Reading a nanobody interface, swap by swap

Our starting design is a 120-residue nanobody that sits against a DUF393 domain-containing protein from an Actinomycetota bacterium, at a site made of helix, strand and loop.

Target sequence: MTPSLQPLVVIYDGDCRFCRAFAQIARRVARPPGIRLLPFDDPRAARILEVVPEEVRHMSVHAADSRGLASATEAFRLILTRLRGGRLLLATGVHRVYPVVARNRSLIGRFVPDLPRPPVA

Starting nanobody: QVQLQESGGGLVQPGGSLRLSCAASGSISNFDVLGWYRQDPGKGRELVALILSLGSTFYAGSVKGRFTISRDNAKNTVYLEMSSLKPEDTAVYYCNAARASIYDEPEEFWGQGTQVTVSS

Folding the sequences together gives this model.
Amino acid sequence: MTPSLQPLVVIYDGDCRFCRAFAQIARRVARPPGIRLLPFDDPRAARILEVVPEEVRHMSVHAADSRGLASATEAFRLILTRLRGGRLLLATGVHRVYPVVARNRSLIGRFVPDLPRPPVA
Amino acid sequence: QVQLQESGGGLVQPGGSLRLSCAASGSISNFDVLGWYRQDPGKGRELVALILSLGSTFYAGSVKGRFTISRDNAKNTVYLEMSSLKPEDTAVYYCNAARASIYDEPEEFWGQGTQVTVSS
């Protein structure tokens, strides 16, 4: 059995309607080795984010793997690498819209279903 | 034990530029967070800029657009390019490096600081 890459750990705002919808979509379209979704209030997320200064810790999505930690646009880019079709989306540069989407997430969230948090595996 | 040494500070006129450097005695590729903080006398240190191990950056609102953090893993050095300097940027600037520990509190290291003075 060959060791495989671990899932990308994705840390997101579980109290944000838009963010929960994104997490549910990402879970469904993730390709191996996949993603592991943790809301900010999960103890494992808190441990990973201890090194991030408190004033910025909960301002964006974060992604972590064996190489390290990324936030905001770079985290979104890494998430896309783990989704079916994500590399094609990266080629378009779509990940660069993350700051605009993040700033408007409560407005955008009004137009998405109020989905539950994905299971924490 | 990693040691951090800042350099590049000094006196500069408003509108000027400086490049701060932070040389590490060991590999900086092992840190999750590298950053610059600054401190006025009698106040706490405030965050200026961060760069995360996978390239994400963050800037305080007061410096965004004027300062750029970067890293050179081959030289084990973190940089802060400061432009359009203002008198309110006058402070001691500190380099910081932090790494999560699976078993203990995060490992955190600080430099001794370098003075930046912006004055006519």
């Amino acid at each position: 059995m060959t060791p495989s890459l671990q899932p990308l750990v994705v840390i997101y705002d579980g109290d944000c309607r838009f963010c929960r919808a994104f997490a549910q979509i990402a879970r469904r379209v993730a390709r191996p080795p996949g993603i592991r979704l943790l809301p900010f209030d999960d103890p494992r997320a808190a441990r990973i984010l201890e090194v991030v200064p408190e004033e910025v810790r909960h301002m964006s999505v974060h992604a972590a793997d064996s190489r390290g930690l990324a936030s905001a646009t770079e985290a979104f880019r890494l998430i896309l690498t783990r989704l079916r079709g994500g590399r094609l989306l990266l080629a378009t540069g779509v990940h660069r819209v993350y700051p605009v989407v993040a700033r408007n997430r409560s407005l955008i969230g009004r137009f998405v279903p109020d989905l539950p948090r994905p299971p924490v595996a | 034990q990693v040691q951090l040494q800042e350099s590049g500070g000094g006196l500069v006129q408003p509108g000027g530029s400086l490049r701060l450097s932070c040389a590490a005695s060991g590999s900086i590729s092992n840190f999750d967070v590298l950053g610059w903080y600054r401190q006025d006398p009698g106040k706490g240190r405030e965050l200026v800029a961060l760069i995360l191990s996978l390239g994400s950056t963050f800037y305080a609102g007061s410096v965004k657009g004027r300062f750029t953090i970067s890293r050179d893993n081959a030289k084990n050095t973190v940089y802060l390019e400061m432009s359009s300097l203002k008198p309110e940027d006058t402070a001691v600037y500190y380099c910081n490096a932090a790494r999560a520990s699976i078993y203990d509190e995060p490992e955190e290291f600080w430099g001794q600081g370098t003075q930046v003075t912006v004055s006519s």

Numbering runs sequentially along each chain, without an antibody scheme. In the binder's CDR2, L52, S53, L54 and S56 lie along target R67 to S71, while L50 and F58 rest on target P53 and V56, respectively. Framework L47 meets target P53 and E55. V33 of CDR1 leans on target V51, and CDR3 lies against the helix carrying target R47, E50 and V51.

Every structure and binding outcome here is computed rather than measured. Each round is compared with the best design so far, the parent sequence, and every swap is in the binder.

Round 1. What is the impact of F58→L on binding strength? Prediction: binding strength decreases. Binder F58 rests on target V56, but with leucine there the nanobody has no reliable placement. The smaller, branched side chain may cover this loop less well than a flat ring does. The parent sequence stays.

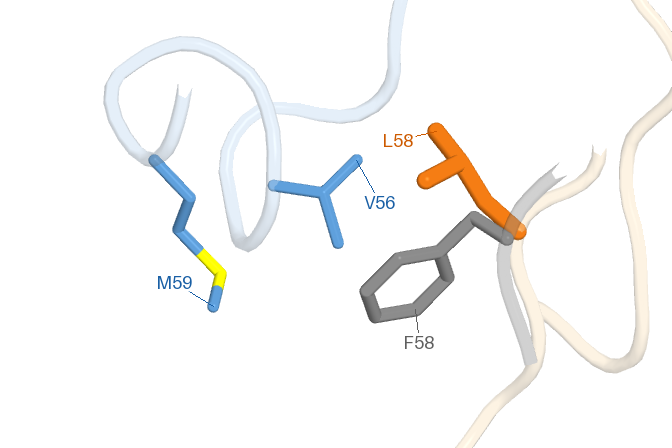
F58→L beside target V56 and M59, with the old side chain in gray, the new one in orange and target residues in blue. Each close-up shows one of several predicted models, with close polar atoms joined by dashes; the discussion ignores those that don't recur across predictions.

Round 2. Does S56→Y/A100→E impair binding? Prediction: yes, binding is impaired. Binder S56 hydrogen-bonds to the backbone of target S71, and binder A100 touches target V51. The variant's position is uncertain, so we cannot trace its contacts. Tyrosine might crowd the strand, or glutamate might put a charge against a nonpolar surface. We cannot tell which matters, and keep neither.

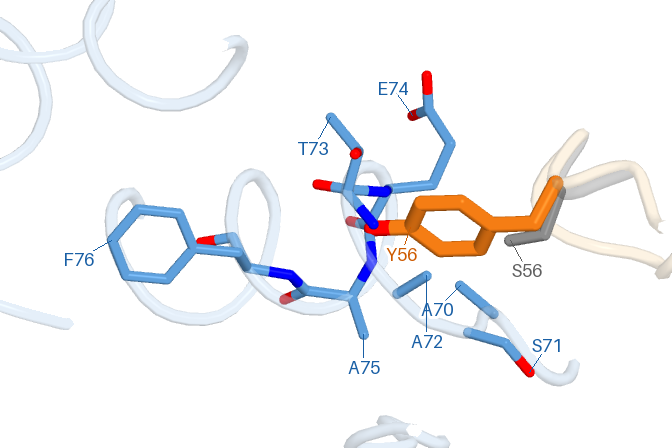
S56→Y, laid onto the parent's pose, with target A70 through F76.

Round 3. What's L52→W/D104→N likely to do to binding? Prediction: likely nothing. Binder L52 lies against target L69 and A70. Binder D104 hydrogen-bonds to target R47 through its backbone, which asparagine could also do. But the variant cannot be placed with confidence, so contacts do not tell us whether both swaps are harmless or their effects cancel. The parent sequence stands.

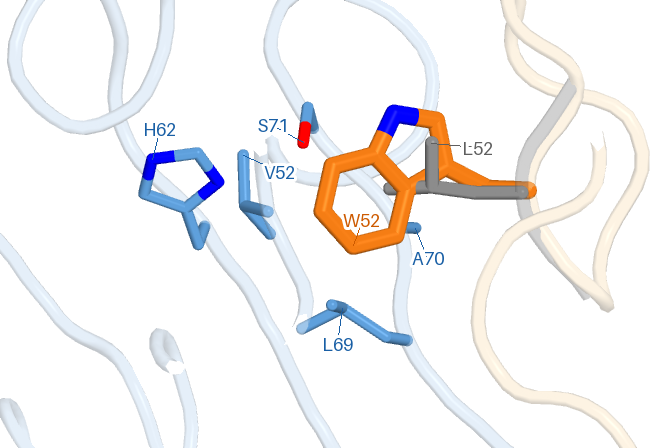
L52→W, laid onto the parent's pose, with target V52, H62 and L69 through S71.

Round 4. How does Y103→I affect binding strength? Prediction: binding strength increases. An aromatic side chain in CDR3 gives way to a smaller aliphatic one, yet both only graze target R47. The contacts do not explain the gain. I103 enters the parent sequence.

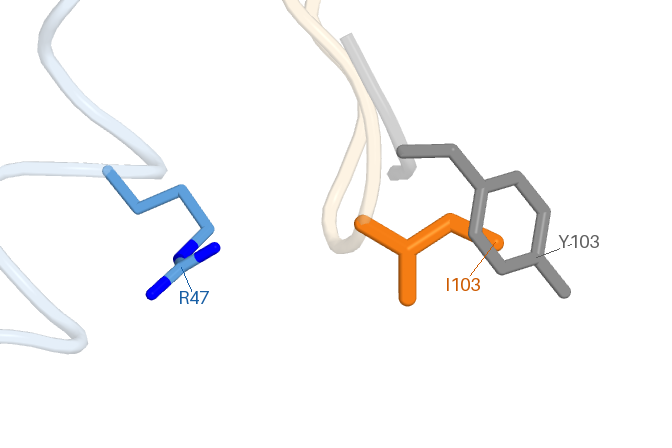
Y103→I beside target R47.

Round 5. Does L54→K impair binding? Prediction: yes, it does. Binder L54 nestles against target R67, G68, L69 and A70, and its backbone hydrogen-bonds to that of target L69. With lysine, no dependable arrangement emerges. A positive charge plausibly sits poorly on this partly nonpolar patch, close to an arginine. We keep leucine.

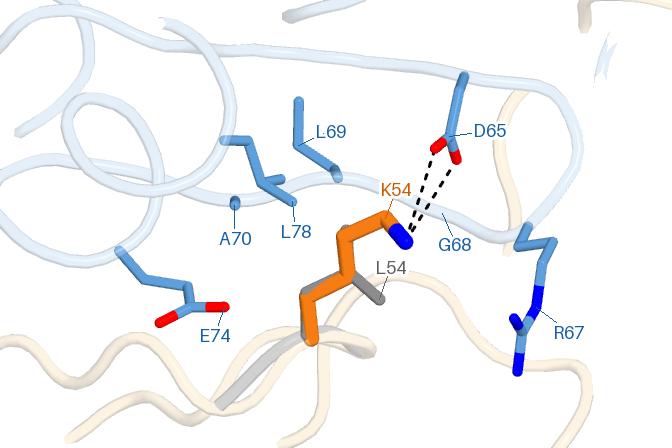
L54→K with target D65, R67 through A70, E74 and L78.

Round 6. What's L50→Y likely to do to binding? Prediction: likely diminish it. Binder L50 makes a nonpolar contact with the ring of target P53, and the tyrosine variant finds no clear seat on the target. Perhaps the space beside this loop is too tight for a longer, more rigid side chain. L50 stays.

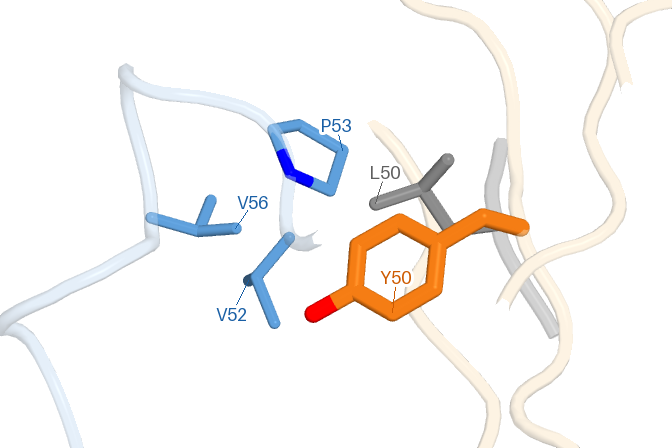
L50→Y with target V52, P53 and V56.

Round 7. What is the impact of L54→D/F58→Y on binding strength? Prediction: it decreases. The nanobody shifts. Binder D54 gives up leucine's packing and backbone bond and only skims target S71 through E74, while the ring at binder position 58 keeps target V56 and trades S71 for M59. Binder L52 loses target L69 and A70, and binder S56 loses its hydrogen bond, as binder D32 and A100 take up contact with target L69. A short, charged aspartate seems a poor substitute for leucine here, though this round does not isolate it. Both swaps are dropped.

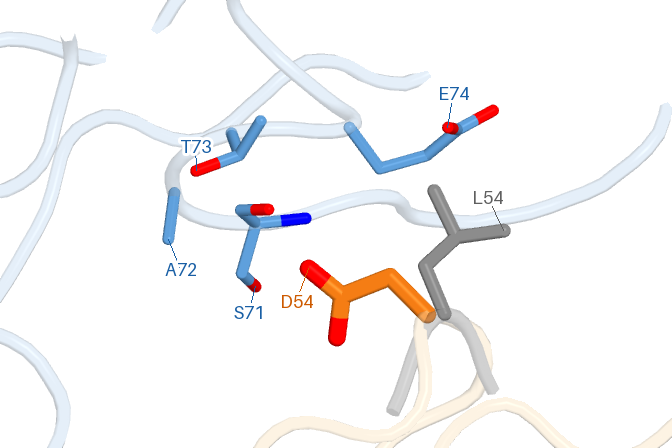
L54→D with target S71 through E74, the old binder laid onto the new pose.

Round 8. Does L52→Y impair binding? Prediction: no, it improves binding greatly. Where leucine touches target L69 and A70, tyrosine spans target V52, L69 and S71. Nearby, binder L47 gains target V56, and binder F58 trades target S71 for M59. We can infer that the broad ring fills the space between the target's loop and strand more fully. Y52 joins the parent sequence.

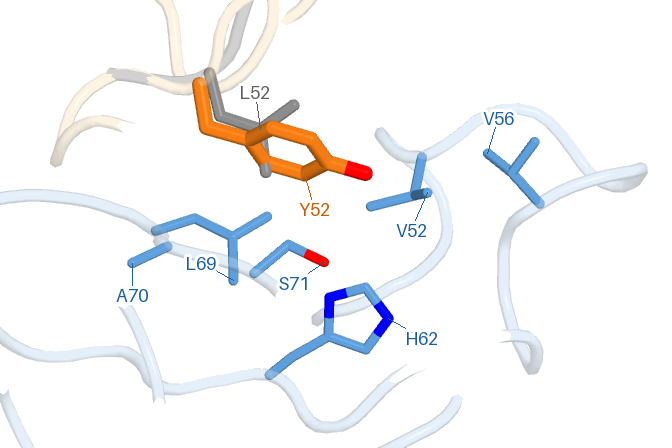
L52→Y with target V52, V56, H62 and L69 through S71.

Round 9. What's Y52→G/L54→K likely to do to binding? Prediction: likely diminish it sharply. Glycine removes the ring that spans target V52, L69 and S71, and lysine replaces a leucine that now reaches target L78 as well as R67 through A70. No trustworthy pose results. Lysine alone is unfavorable in round 5, and losing the ring probably adds to the cost. Neither swap is kept.

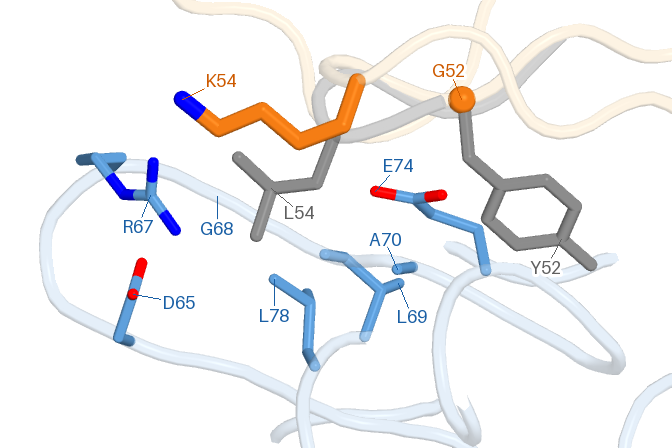
Y52→G/L54→K, laid onto the parent's pose, with target D65, R67 through A70, E74 and L78.

Round 10. How does A100→K affect binding strength? Prediction: it is essentially unaffected. In this parent, binder A100 only brushes target V51, and lysine does little more at target I48 and V51. Its flexible chain may leave the charge out in water. Alanine remains.

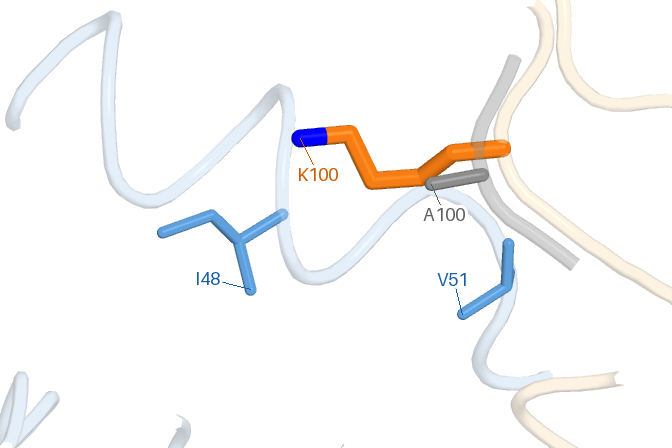
A100→K beside target I48 and V51.

Round 11. Does F58→R impair binding? Prediction: yes, severely. Phenylalanine covers target V56 and M59, whereas arginine holds on to M59 alone. A new hydrogen bond from binder Y52 to target H62 does not make up the difference. Together with round 1, this suggests that the nonpolar loop patch prefers an aromatic ring. F58 stays.

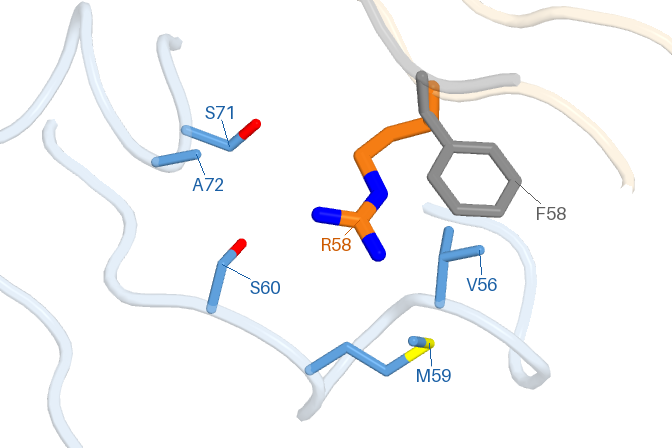
F58→R with target V56, M59, S60, S71 and A72.

Round 12. What's S56→G/A100→M likely to do to binding? Prediction: likely enhance it. Binder G56 gives up serine's hydrogen bond and only grazes target S71 and E74, but its neighbor G55 gains a backbone-to-backbone bond with target S71. In CDR3, methionine settles against target I48 and V51, where alanine hardly reaches V51, and the backbones of binder S101 and D104 bond to target R47. Glycine may let CDR2 fit the strand better, and methionine may add useful nonpolar contact, but we cannot divide the credit. Both enter the parent sequence.

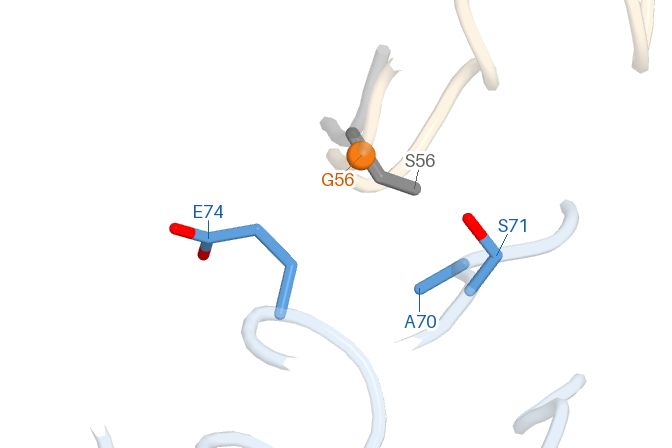
S56→G with target A70, S71 and E74.

Round 13. What is the impact of I103→D on binding strength? Prediction: it stays about the same. You might expect aspartate to form a salt bridge with target R47, but like isoleucine it makes only glancing contact. So the gain in round 4 may owe more to removing tyrosine than to adding isoleucine. We keep I103.

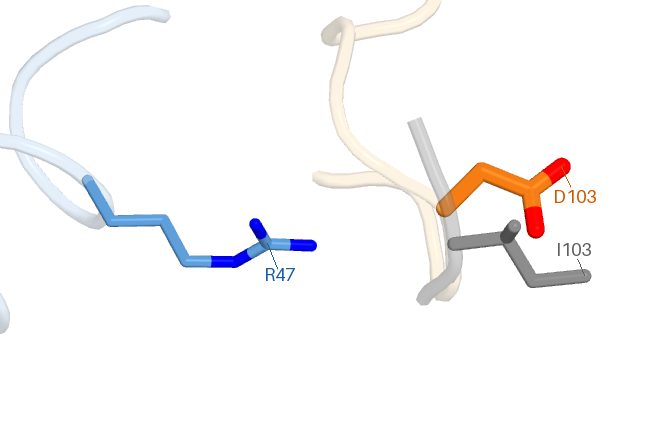
I103→D beside target R47.

Round 14. Does R99→K impair binding? Prediction: no, binding is left intact. Both side chains are positive, and at this CDR3 position each scarcely reaches target V51, so there is presumably little to disturb. The parent sequence retains R99.

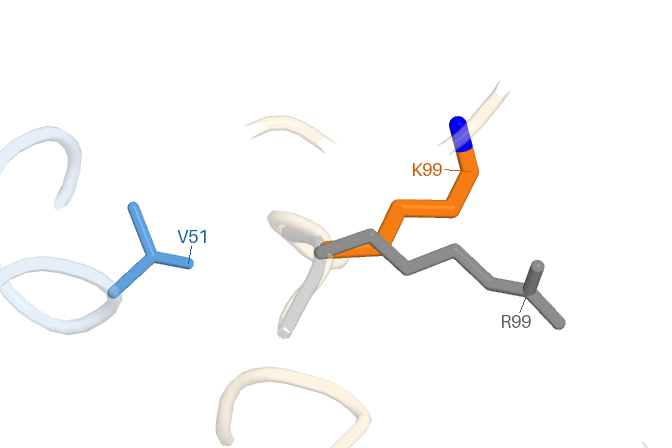
R99→K beside target V51.

Round 15. What's Y52→G/L54→Y likely to do to binding? Prediction: likely diminish it greatly. Binder Y52 by now contacts target V52, H62, L69, A70 and S71, while glycine holds no lasting contact. Binder Y54 keeps target L69, A70 and L78 and adds a hydrogen bond to target D65. Yet the backbone pairing of binder positions 53 to 55 with target L69 and S71 is gone, as is binder L47's contact with target V56. A ring at 54 apparently cannot stand in for one at 52. The parent sequence is unchanged.

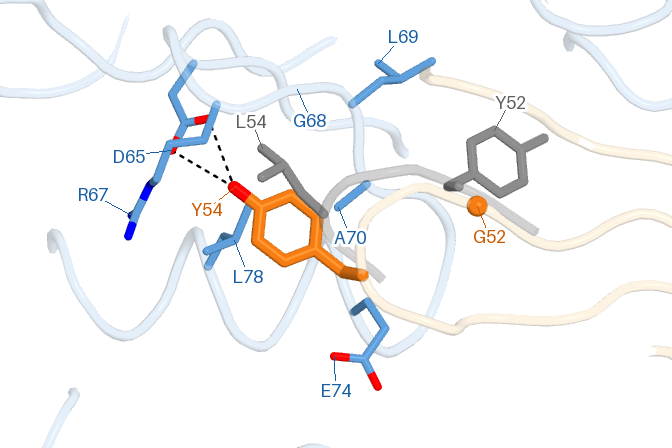
Y52→G/L54→Y with target D65, R67 through A70, E74 and L78.

Round 16. How does F58→Y affect binding strength? Prediction: it is about the same. Tyrosine covers target V56 and M59 just as phenylalanine does, which fits the idea that the ring is what counts. It also points to L54→D as the likelier trouble in round 7, although the parent differs. We stay with F58.

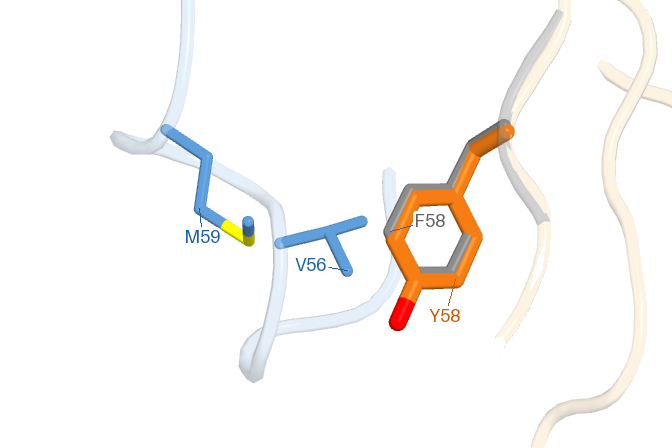
F58→Y beside target V56 and M59.

Round 17. Does G55→A impair binding? Prediction: yes, binding is impaired. Alanine keeps the backbone bond to target S71 and adds contact with target E74, while binder D32 and M100 pick up target V51 and R47, respectively. However, binder Y52 loses target A70, and binder D104 loses its bond to target R47. The methyl group may strain a turn that glycine makes easily, so added contact need not mean a better fit. G55 stays.

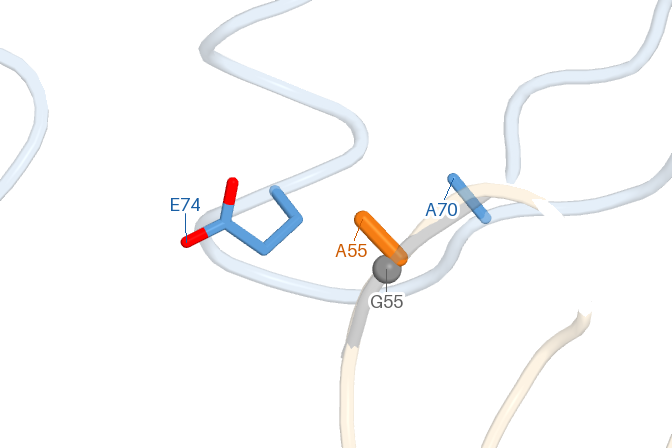
G55→A beside target A70 and E74.

Round 18. What's Y52→N likely to do to binding? Prediction: likely diminish it severely. The ring lying against target V52, H62 and L69 through S71 becomes a short polar amide, and the nanobody's placement turns uncertain. This single swap supports the inference that the site needs a sizable nonpolar surface. We keep Y52.

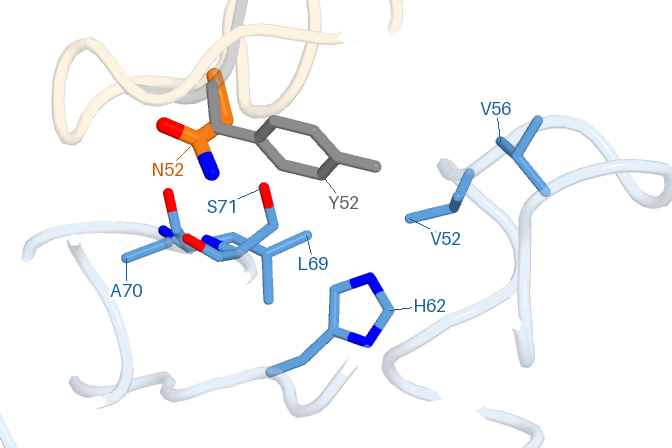
Y52→N, laid onto the parent's pose, with target V52, V56, H62 and L69 through S71.

The best design overall comes from round 12 and carries L52→Y/S56→G/A100→M/Y103→I. Its predicted binding is far better than the starting design's, and its interface is modelled with confidence.

Final nanobody: QVQLQESGGGLVQPGGSLRLSCAASGSISNFDVLGWYRQDPGKGRELVALIYSLGGTFYAGSVKGRFTISRDNAKNTVYLEMSSLKPEDTAVYYCNAARMSIIDEPEEFWGQGTQVTVSS

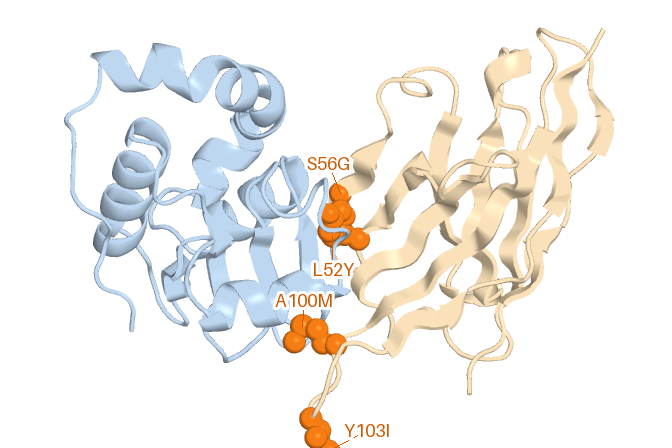
The whole final complex, with the target in pale blue, the binder in pale orange and the side chains that differ from the start as orange spheres.

So what does this target want from a binder? The predictions put most of the weight on CDR2. They favor tyrosine at binder position 52, between the target's loop and strand, leucine at 54 against target R67 through A70 and L78, and phenylalanine or tyrosine at 58 over target V56 and M59. They prefer leucine to tyrosine at binder position 50 and glycine to alanine at 55, with the CDR2 backbone paired to target L69 and S71.

In CDR3, they favor methionine at 100 against target I48 and V51, though it is tested only together with glycine at binder position 56. Binder position 99 accepts either arginine or lysine, and 103 does about as well with aspartate as with isoleucine, which is preferred to tyrosine. What the predictions advise against in the binder is a small side chain at 52, a charge at 54, and giving up the aromatic ring at 58.